# Substitutions in a minibinder against a Rhizobiaceae transmembrane protein

The target is a transmembrane protein from Rhizobiaceae.

Target sequence: MIIKFDPHQMNAMLREDDDFVDYFTKEIMPRHLPSFANMAASPQAAEMTRWGRRYAEHFGFSDPVYQIHFVVLMWRIGPDFFLFEPYRTILEDRDQSEKQRMERCNLEPTMAQEGQAIARSKNDYWFPQYMRNNMLGVPYDDIEEQYLAEIEGKKGDAQ

Starting binder: SRFSKAQQKAIPEANAEGREFALEAYKEIRKLLREAKARGEKSTPVEVELPDGTIYTGVASDENARIVYKIIKRDAFFIILNQKMKALAAA

This is the structural model for those sequences.
Amino acid sequence: MIIKFDPHQMNAMLREDDDFVDYFTKEIMPRHLPSFANMAASPQAAEMTRWGRRYAEHFGFSDPVYQIHFVVLMWRIGPDFFLFEPYRTILEDRDQSEKQRMERCNLEPTMAQEGQAIARSKNDYWFPQYMRNNMLGVPYDDIEEQYLAEIEGKKGDAQ
Amino acid sequence: SRFSKAQQKAIPEANAEGREFALEAYKEIRKLLREAKARGEKSTPVEVELPDGTIYTGVASDENARIVYKIIKRDAFFIILNQKMKALAAA
Repeated sequence: MIIKFDPHQMNAMLREDDDFVDYFTKEIMPRHLPSFANMAASPQAAEMTRWGRRYAEHFGFSDPVYQIHFVVLMWRIGPDFFLFEPYRTILEDRDQSEKQRMERCNLEPTMAQEGQAIARSKNDYWFPQYMRNNMLGVPYDDIEEQYLAEIEGKKGDAQ
Repeated sequence: SRFSKAQQKAIPEANAEGREFALEAYKEIRKLLREAKARGEKSTPVEVELPDGTIYTGVASDENARIVYKIIKRDAFFIILNQKMKALAAA
């Protein structure tokens, strides 16, 4: 999904975090993330979006327009979408501009790749403690996988 | 922090409750999918009442059932968290 803006006006309006978050939750979420519109005014949505801006900056997105696109992917796919292909490879290609990388993130993933990223994402990674652990390589203990396999009629592998 | 200690505690609580909710829904989805497959069908329509009374509607198959589970889990988490945050604000 590509969101079009007047970049001169948007850069000035969205420099400060509070303005960025206010715009995202009041304008972007209702238009482009309608399944989350009921919670857009909540303080938790604001906090998650604020952290999302920091993650976008970590990947070299300095233009608020492309920061918005990055955070939209965090909401739509998962807060850790950048761990999965093809998003990971695209975002790591720092020889390309933030515009090029974001356009590729919206155009190159197949439906199967997007579906796998959604299925594997961890909502815990919205919260900095869990995301920091992921970036440090701390294993995610996912007892959930065992429960899902049991429901599917599969027993866990030999342990 | 922008959140109080009570609000911070609500996050892992909502995550665990949302997971529990979604696992129960997944049991029903897999039951419906097994019944559809016994009839020679590859998929089944599903409807799940989320914690705020809204209805998730979709079509489940072997190929997408974990994606459906994850969507329900994510939506339940946000609904439950929002309910907890509203309750804390009203107290």

All structures and binding outcomes here are computer predictions, not measurements.

## F3W and R66G

The starting binder is the first reference. Its loop residue Phe3 rests against target Gln44 and Glu47, while its Arg66, in helix 2, forms salt bridges with target Glu145 and Glu152 and touches Leu148.

Predicted affinity falls sharply. The mutant has no reliable pose. Glycine removes the charge pairs and may loosen the helix, but the larger tryptophan could also contribute.

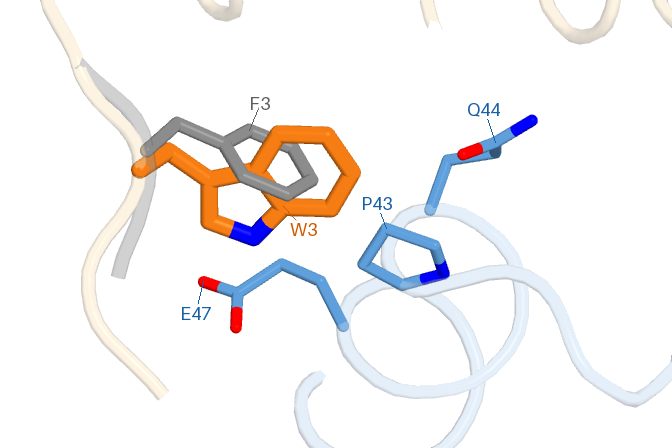
F3W overlaid on the earlier pose, with the old side chain gray, the new one orange, and target Pro43, Gln44 and Glu47 blue. These views use one predicted model apiece and draw its polar contacts as dashes; some don't hold up in repeat predictions, and the text doesn't count them.

## R66K and N82S

Lysine keeps the charge of binder Arg66, while serine shortens Asn82, a helix 2 residue hydrogen-bonded to target Gln44.

This mutant is a far poorer predicted binder, and its placement is uncertain. Lysine may not reproduce arginine's forked reach to two glutamates, or serine may fall short of the glutamine.

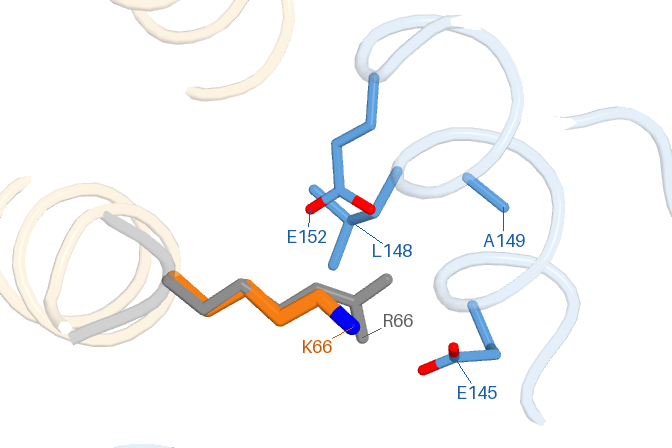
R66K overlaid on the earlier pose, near target Glu145, Leu148 and Glu152.

## L81F

Binder Leu81, in helix 2, only grazes target Gln44 and Met48.

Phenylalanine here is predicted to diminish binding. The rigid ring may fit poorly, though there is no dependable pose to confirm it.

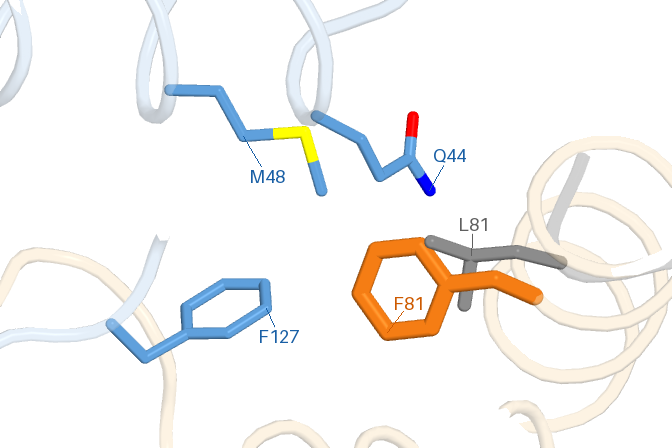
L81F beside target Gln44, Met48 and Phe127.

## R34K and R74T

Binder Arg34, in helix 1, brushes target Ile151. Binder Arg74, in helix 2, lies against target Phe36 and hydrogen-bonds to the Arg76 backbone.

Predicted affinity rises, and the mutant becomes the reference. Thr74 keeps the Phe36 contact and hydrogen-bonds to target Asn123, while Lys34 makes no lasting contact. Elsewhere, binder Arg2 gains a salt bridge to target Asp18. A compact, neutral residue may suit this partly aromatic site, but neither substitution is tested alone.

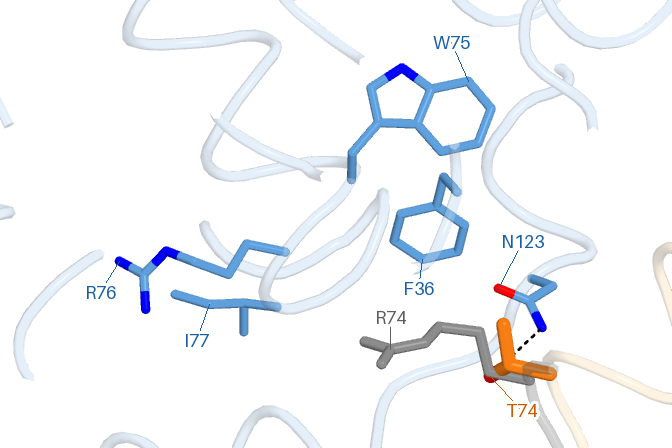
R74T among target Phe36, Trp75, Arg76 and Asn123.

## R2W and R66H

The binder's loop residue Arg2 pairs with target Asp18, makes a backbone hydrogen bond to Glu47 and lies near the like-charged Arg50. Binder Arg66 still bridges its two glutamates.

The mutant underperforms badly in silico and finds no convincing pose. Tryptophan and the mostly neutral histidine probably forfeit salt bridges at both sites.

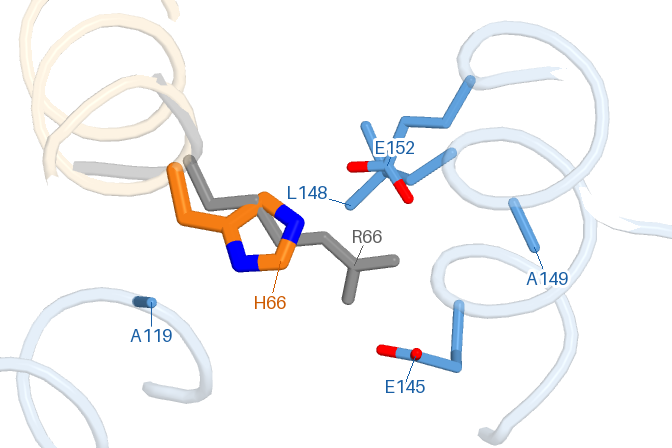
R66H overlaid on the earlier pose, near target Glu145, Leu148 and Glu152.

## T74G and F78D

Binder Thr74 contacts target Phe36 and Asn123. One turn along, binder Phe78 nestles among target Phe36, Met39, Met48 and Trp75.

Predicted affinity falls steeply. The binder adopts a different pose, with Asp78 paired to target Arg132 and Gly74 skimming target Gln129. The hydrophobic patch likely rejects a charge, and glycine may weaken the helix.

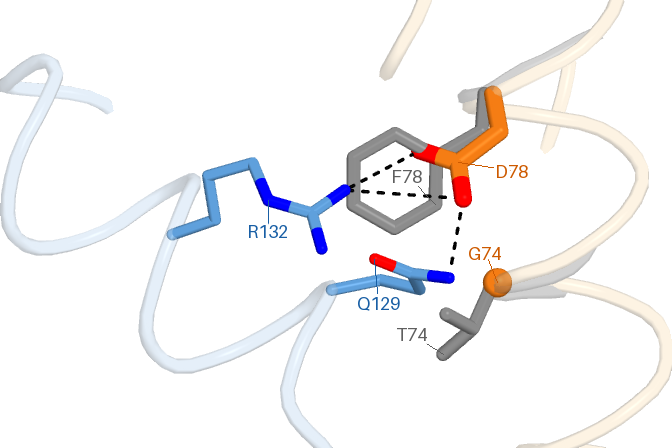
F78D and T74G near target Gln129 and Arg132, with the old binder overlaid on the new pose.

## F78L

Leucine replaces the ring of binder Phe78 in that same hydrophobic patch.

Predicted affinity is essentially unchanged, so the reference stays. Leu78 reaches target Met39, Met48 and Trp75 but loses Phe36. Nonpolar bulk apparently matters more here than aromaticity.

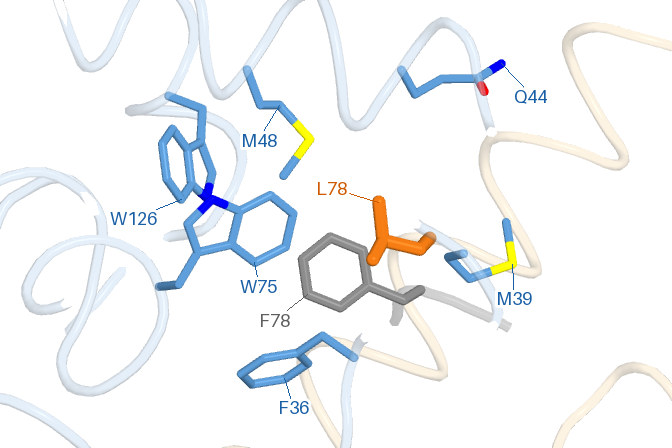
F78L among target Phe36, Met39, Met48 and Trp75.

## I67V and F77Y

In the binder's helix 2, Ile67 leans on target Gly115 and Phe77 on target Asn123. The substitutions remove one carbon and add one hydroxyl, respectively.

Together they are predicted to diminish binding greatly. No trustworthy pose emerges, so contacts cannot explain why such small changes cost so much.

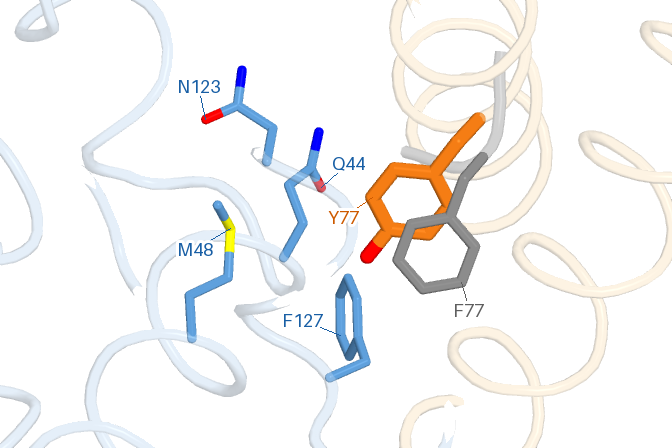
F77Y near target Gln44, Met48, Asn123 and Phe127.

## L23R and F78L

Binder Leu23, in helix 1, touches target Tyr147, Leu148 and Ile151. It becomes arginine, while Phe78 again becomes leucine in the hydrophobic patch.

The mutant outperforms the reference in silico and replaces it. In a shifted pose, Arg23 forms a salt bridge with target Glu144 and retains Tyr147, while Leu78 meets target Met39, Ala45, Met48 and Trp75. Since F78L alone is neutral, the gain points to L23R, at least alongside leucine. Its charge plausibly complements this acidic target helix.

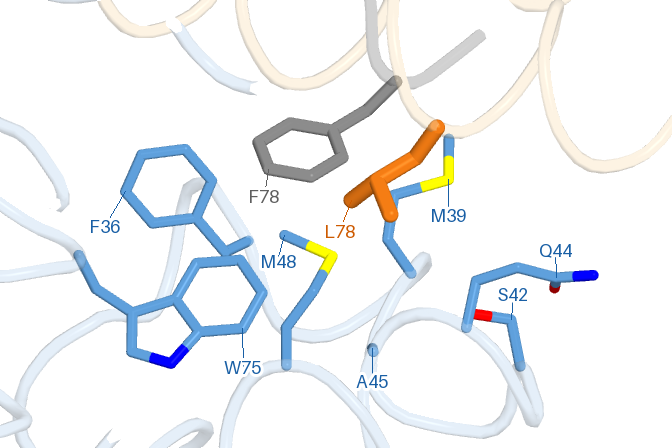
F78L among target Met39, Ala45, Met48 and Trp75.

## K70Q and T74W

Binder Lys70, in helix 2, hydrogen-bonds to the target's Trp75 backbone and touches Ile77 and Ile118. Binder Thr74 now sits against target Phe36 and Trp75.

The result is a much poorer predicted binder, without a well-defined pose. Tryptophan may crowd the threonine's site, although its effect cannot be separated from the glutamine's.

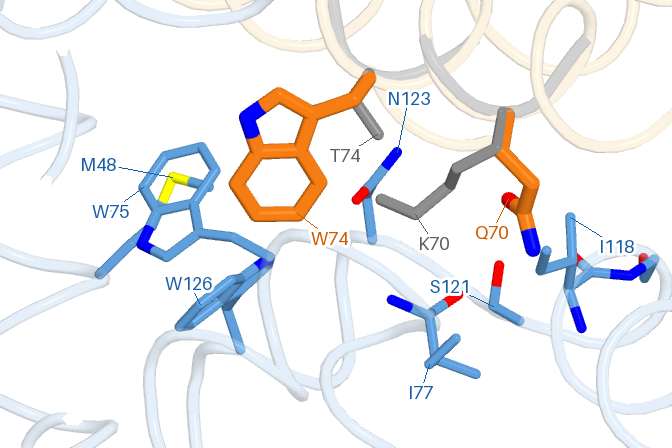
K70Q and T74W overlaid on the earlier pose, near target Trp75, Ile77, Ile118 and Asn123.

## S61N and K70G

Binder Ser61 lies in a loop with no persistent target contact. Glycine removes the binder's Lys70 side chain from beside target Trp75, Ile77 and Ile118.

Predicted affinity rises sharply, making this the reference. Asn61 remains unengaged, and Gly70 just brushes target Ile118 and Ala119. The pose shifts: binder Ser1 hydrogen-bonds to target Glu47, and binder Arg2 switches its salt bridge from Glu47 back to target Asp18. Losing a long side chain may let the helix settle better, though Asn61 could also help.

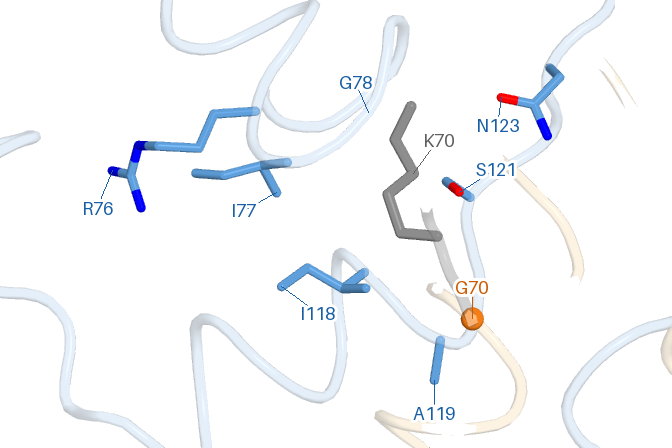
K70G near target Ile77, Ile118 and Ala119.

## F77D

Aspartate replaces binder Phe77, whose ring lies against target Asn123.

Predicted affinity plunges, and the binder cannot be placed reliably. This lone substitution shows that the position is sensitive, probably through lost packing or the cost of burying a charge.

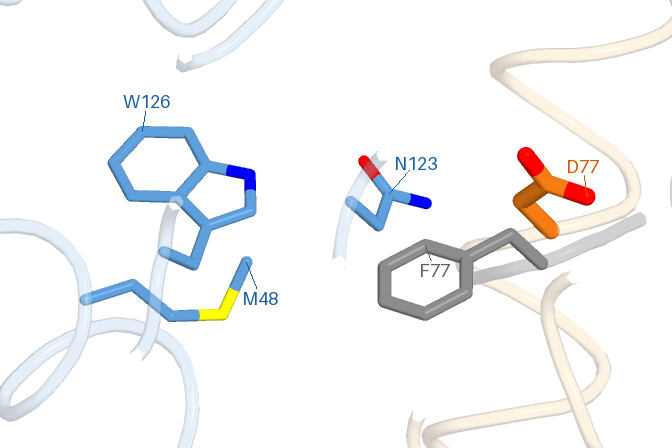
F77D near target Met48, Asn123 and Trp126.

## R2A and G70N

Alanine trims binder Arg2, which contacts target Asp18, Glu47 and Arg50. Asparagine adds a side chain at binder Gly70, close to target Ile118 and Ala119.

The pair underperforms in silico. Ala2 disengages, while Asn70 touches target Ile118 and hydrogen-bonds to the Arg76 backbone in a shifted pose. The lost salt bridge or the added bulk may outweigh that new bond.

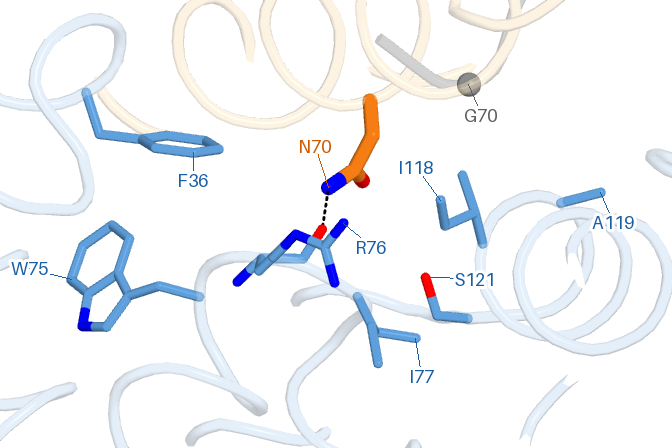
G70N near target Arg76, Ile118 and Ala119.

## P12I and E13Q

In the binder's helix 1, Pro12 rests on target Tyr130, whereas Glu13 has no regular partner on the target.

These substitutions are predicted to diminish binding severely. Neither new residue holds a contact. Binder Phe3 engages target Tyr130, and binder Arg2 loses its bonds to target Asp18 and Glu47. Proline may help position the binder's N-terminal segment, but the lost charge could matter too.

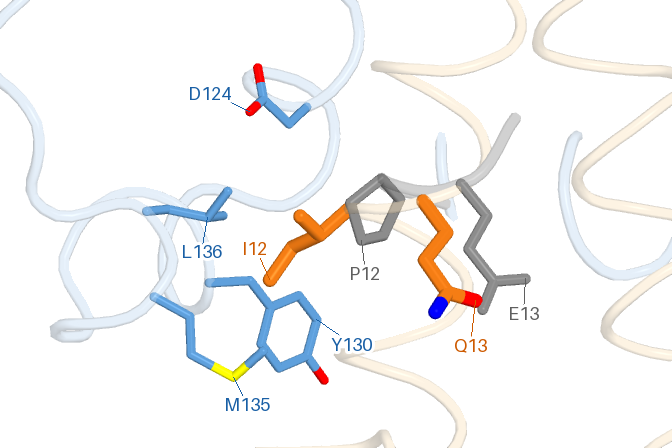
P12I and E13Q near target Asp124 and Tyr130.

## K73H and N82L

Binder Lys73, in helix 2, forms a salt bridge with target Glu144 and hydrogen-bonds to the Ala119 and Ser121 backbones. Binder Asn82 touches target Met39 and bonds to Gln44.

A large fall in predicted affinity follows. His73 merely skims target Ser121 and Asn123, and Leu82 keeps only Met39. Histidine probably lacks lysine's reach and charge, while leucine's side chain cannot hydrogen-bond.

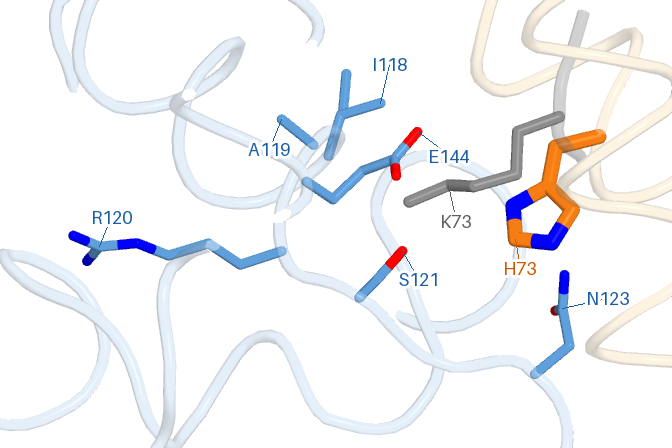
K73H near target Ala119, Ser121, Asn123 and Glu144.

## R66Y

Tyrosine replaces binder Arg66, the partner of target Glu145, Glu152 and Leu148.

Predicted affinity holds about level, and the reference is retained. The pose shifts, letting Tyr66 lie against target Ile143 and Tyr147 and hydrogen-bond to the latter's backbone. Binder Arg23 also pairs with target Asp142. These contacts seem to compensate for the lost salt bridges, so the earlier double mutants do not make arginine indispensable.

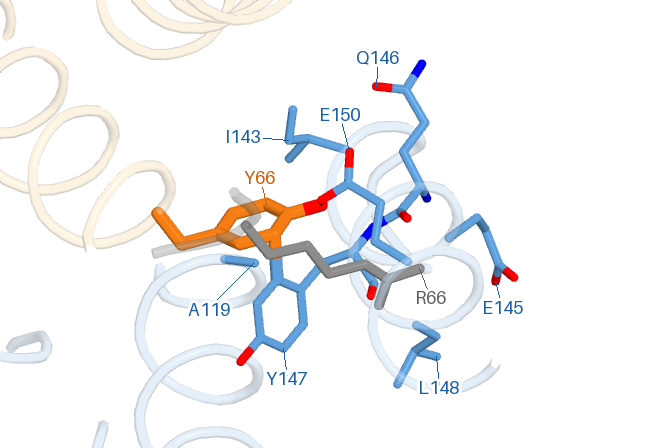
R66Y near target Ile143, Glu145, Tyr147 and Leu148.

## N15Y and F77T

Binder Asn15, in helix 1, touches target Asp124 and hydrogen-bonds to the backbone of target Asn123, the residue that binder Phe77 rests on.

In silico, this mutant underperforms by a wide margin. Tyr15 preserves the asparagine's contacts, but Thr77 hardly reaches Asn123, and polar bonds from binder Ser1 and Arg2 disappear. Loss of the ring is a plausible cause, consistent with F77D, though Tyr15 may share responsibility.

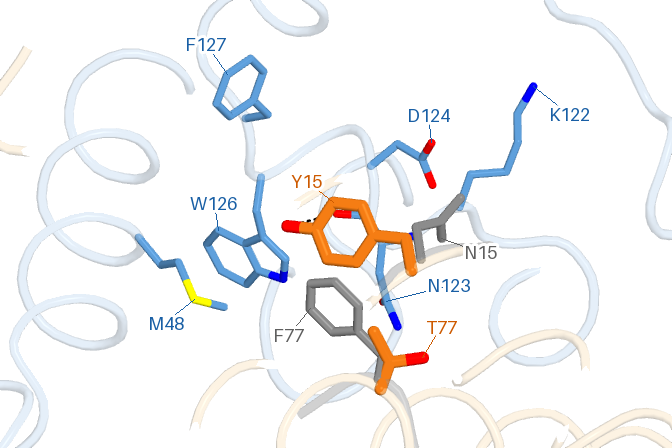
N15Y and F77T near target Asn123, Asp124 and Trp126.

## I67T

Smaller, more polar threonine replaces binder Ile67 against target Gly115.

This substitution is predicted to boost binding and is carried forward. Thr67 touches the same glycine, so the contacts leave the gain unexplained.

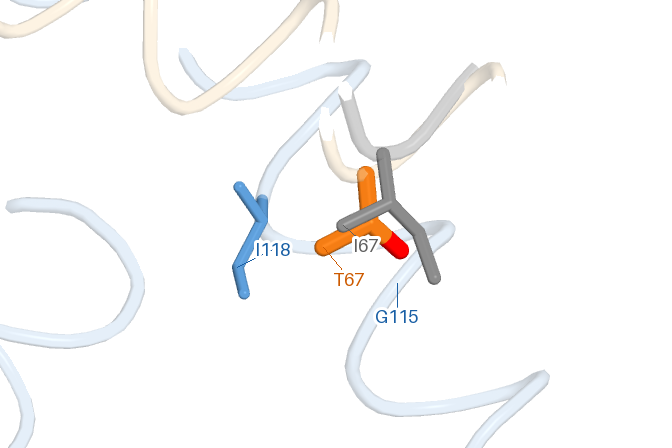
I67T beside target Gly115 and Ile118.

## What the predictions favor

The best design combines L23R, R34K, S61N, I67T, K70G, R74T and F78L. It is a far better predicted binder than the start, with a confidently modelled interface.

Its sequence: SRFSKAQQKAIPEANAEGREFAREAYKEIRKLLKEAKARGEKSTPVEVELPDGTIYTGVANDENARTVYGIIKTDAFLIILNQKMKALAAA

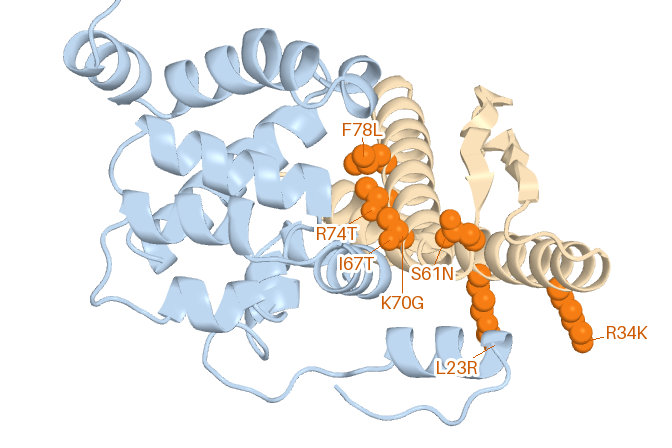
The whole final complex, with the target pale blue, the binder pale orange and the substituted side chains as orange spheres.

Along the target's acidic helix, the predictions favor long, positive side chains. In this design, binder Arg19 and Lys73 pair with target Glu144, binder Arg23 with Glu150, and binder Arg66 with Glu145 and Glu152, although tyrosine is tolerated at 66. Binder Tyr26 adds packing against target Leu148 and Ile151.

The target patch of Phe36, Met39, Met48 and Trp75 favors leucine or phenylalanine at binder position 78. Nearby, the predictions favor keeping binder Phe77 against target Asn123, and small residues along helix 2: Thr67, Gly70 and Thr74. Binder Arg2, Pro12 and Asn82 also seem worth keeping, though the evidence for them, as for positions 70, 73 and 74, comes from paired substitutions.

The changes to avoid are those that accompany lower predicted affinity: negative charge at binder positions 77 or 78, bulky rings at 74 or 81, and removal of salt bridges or hydrogen bonds without compensating contacts.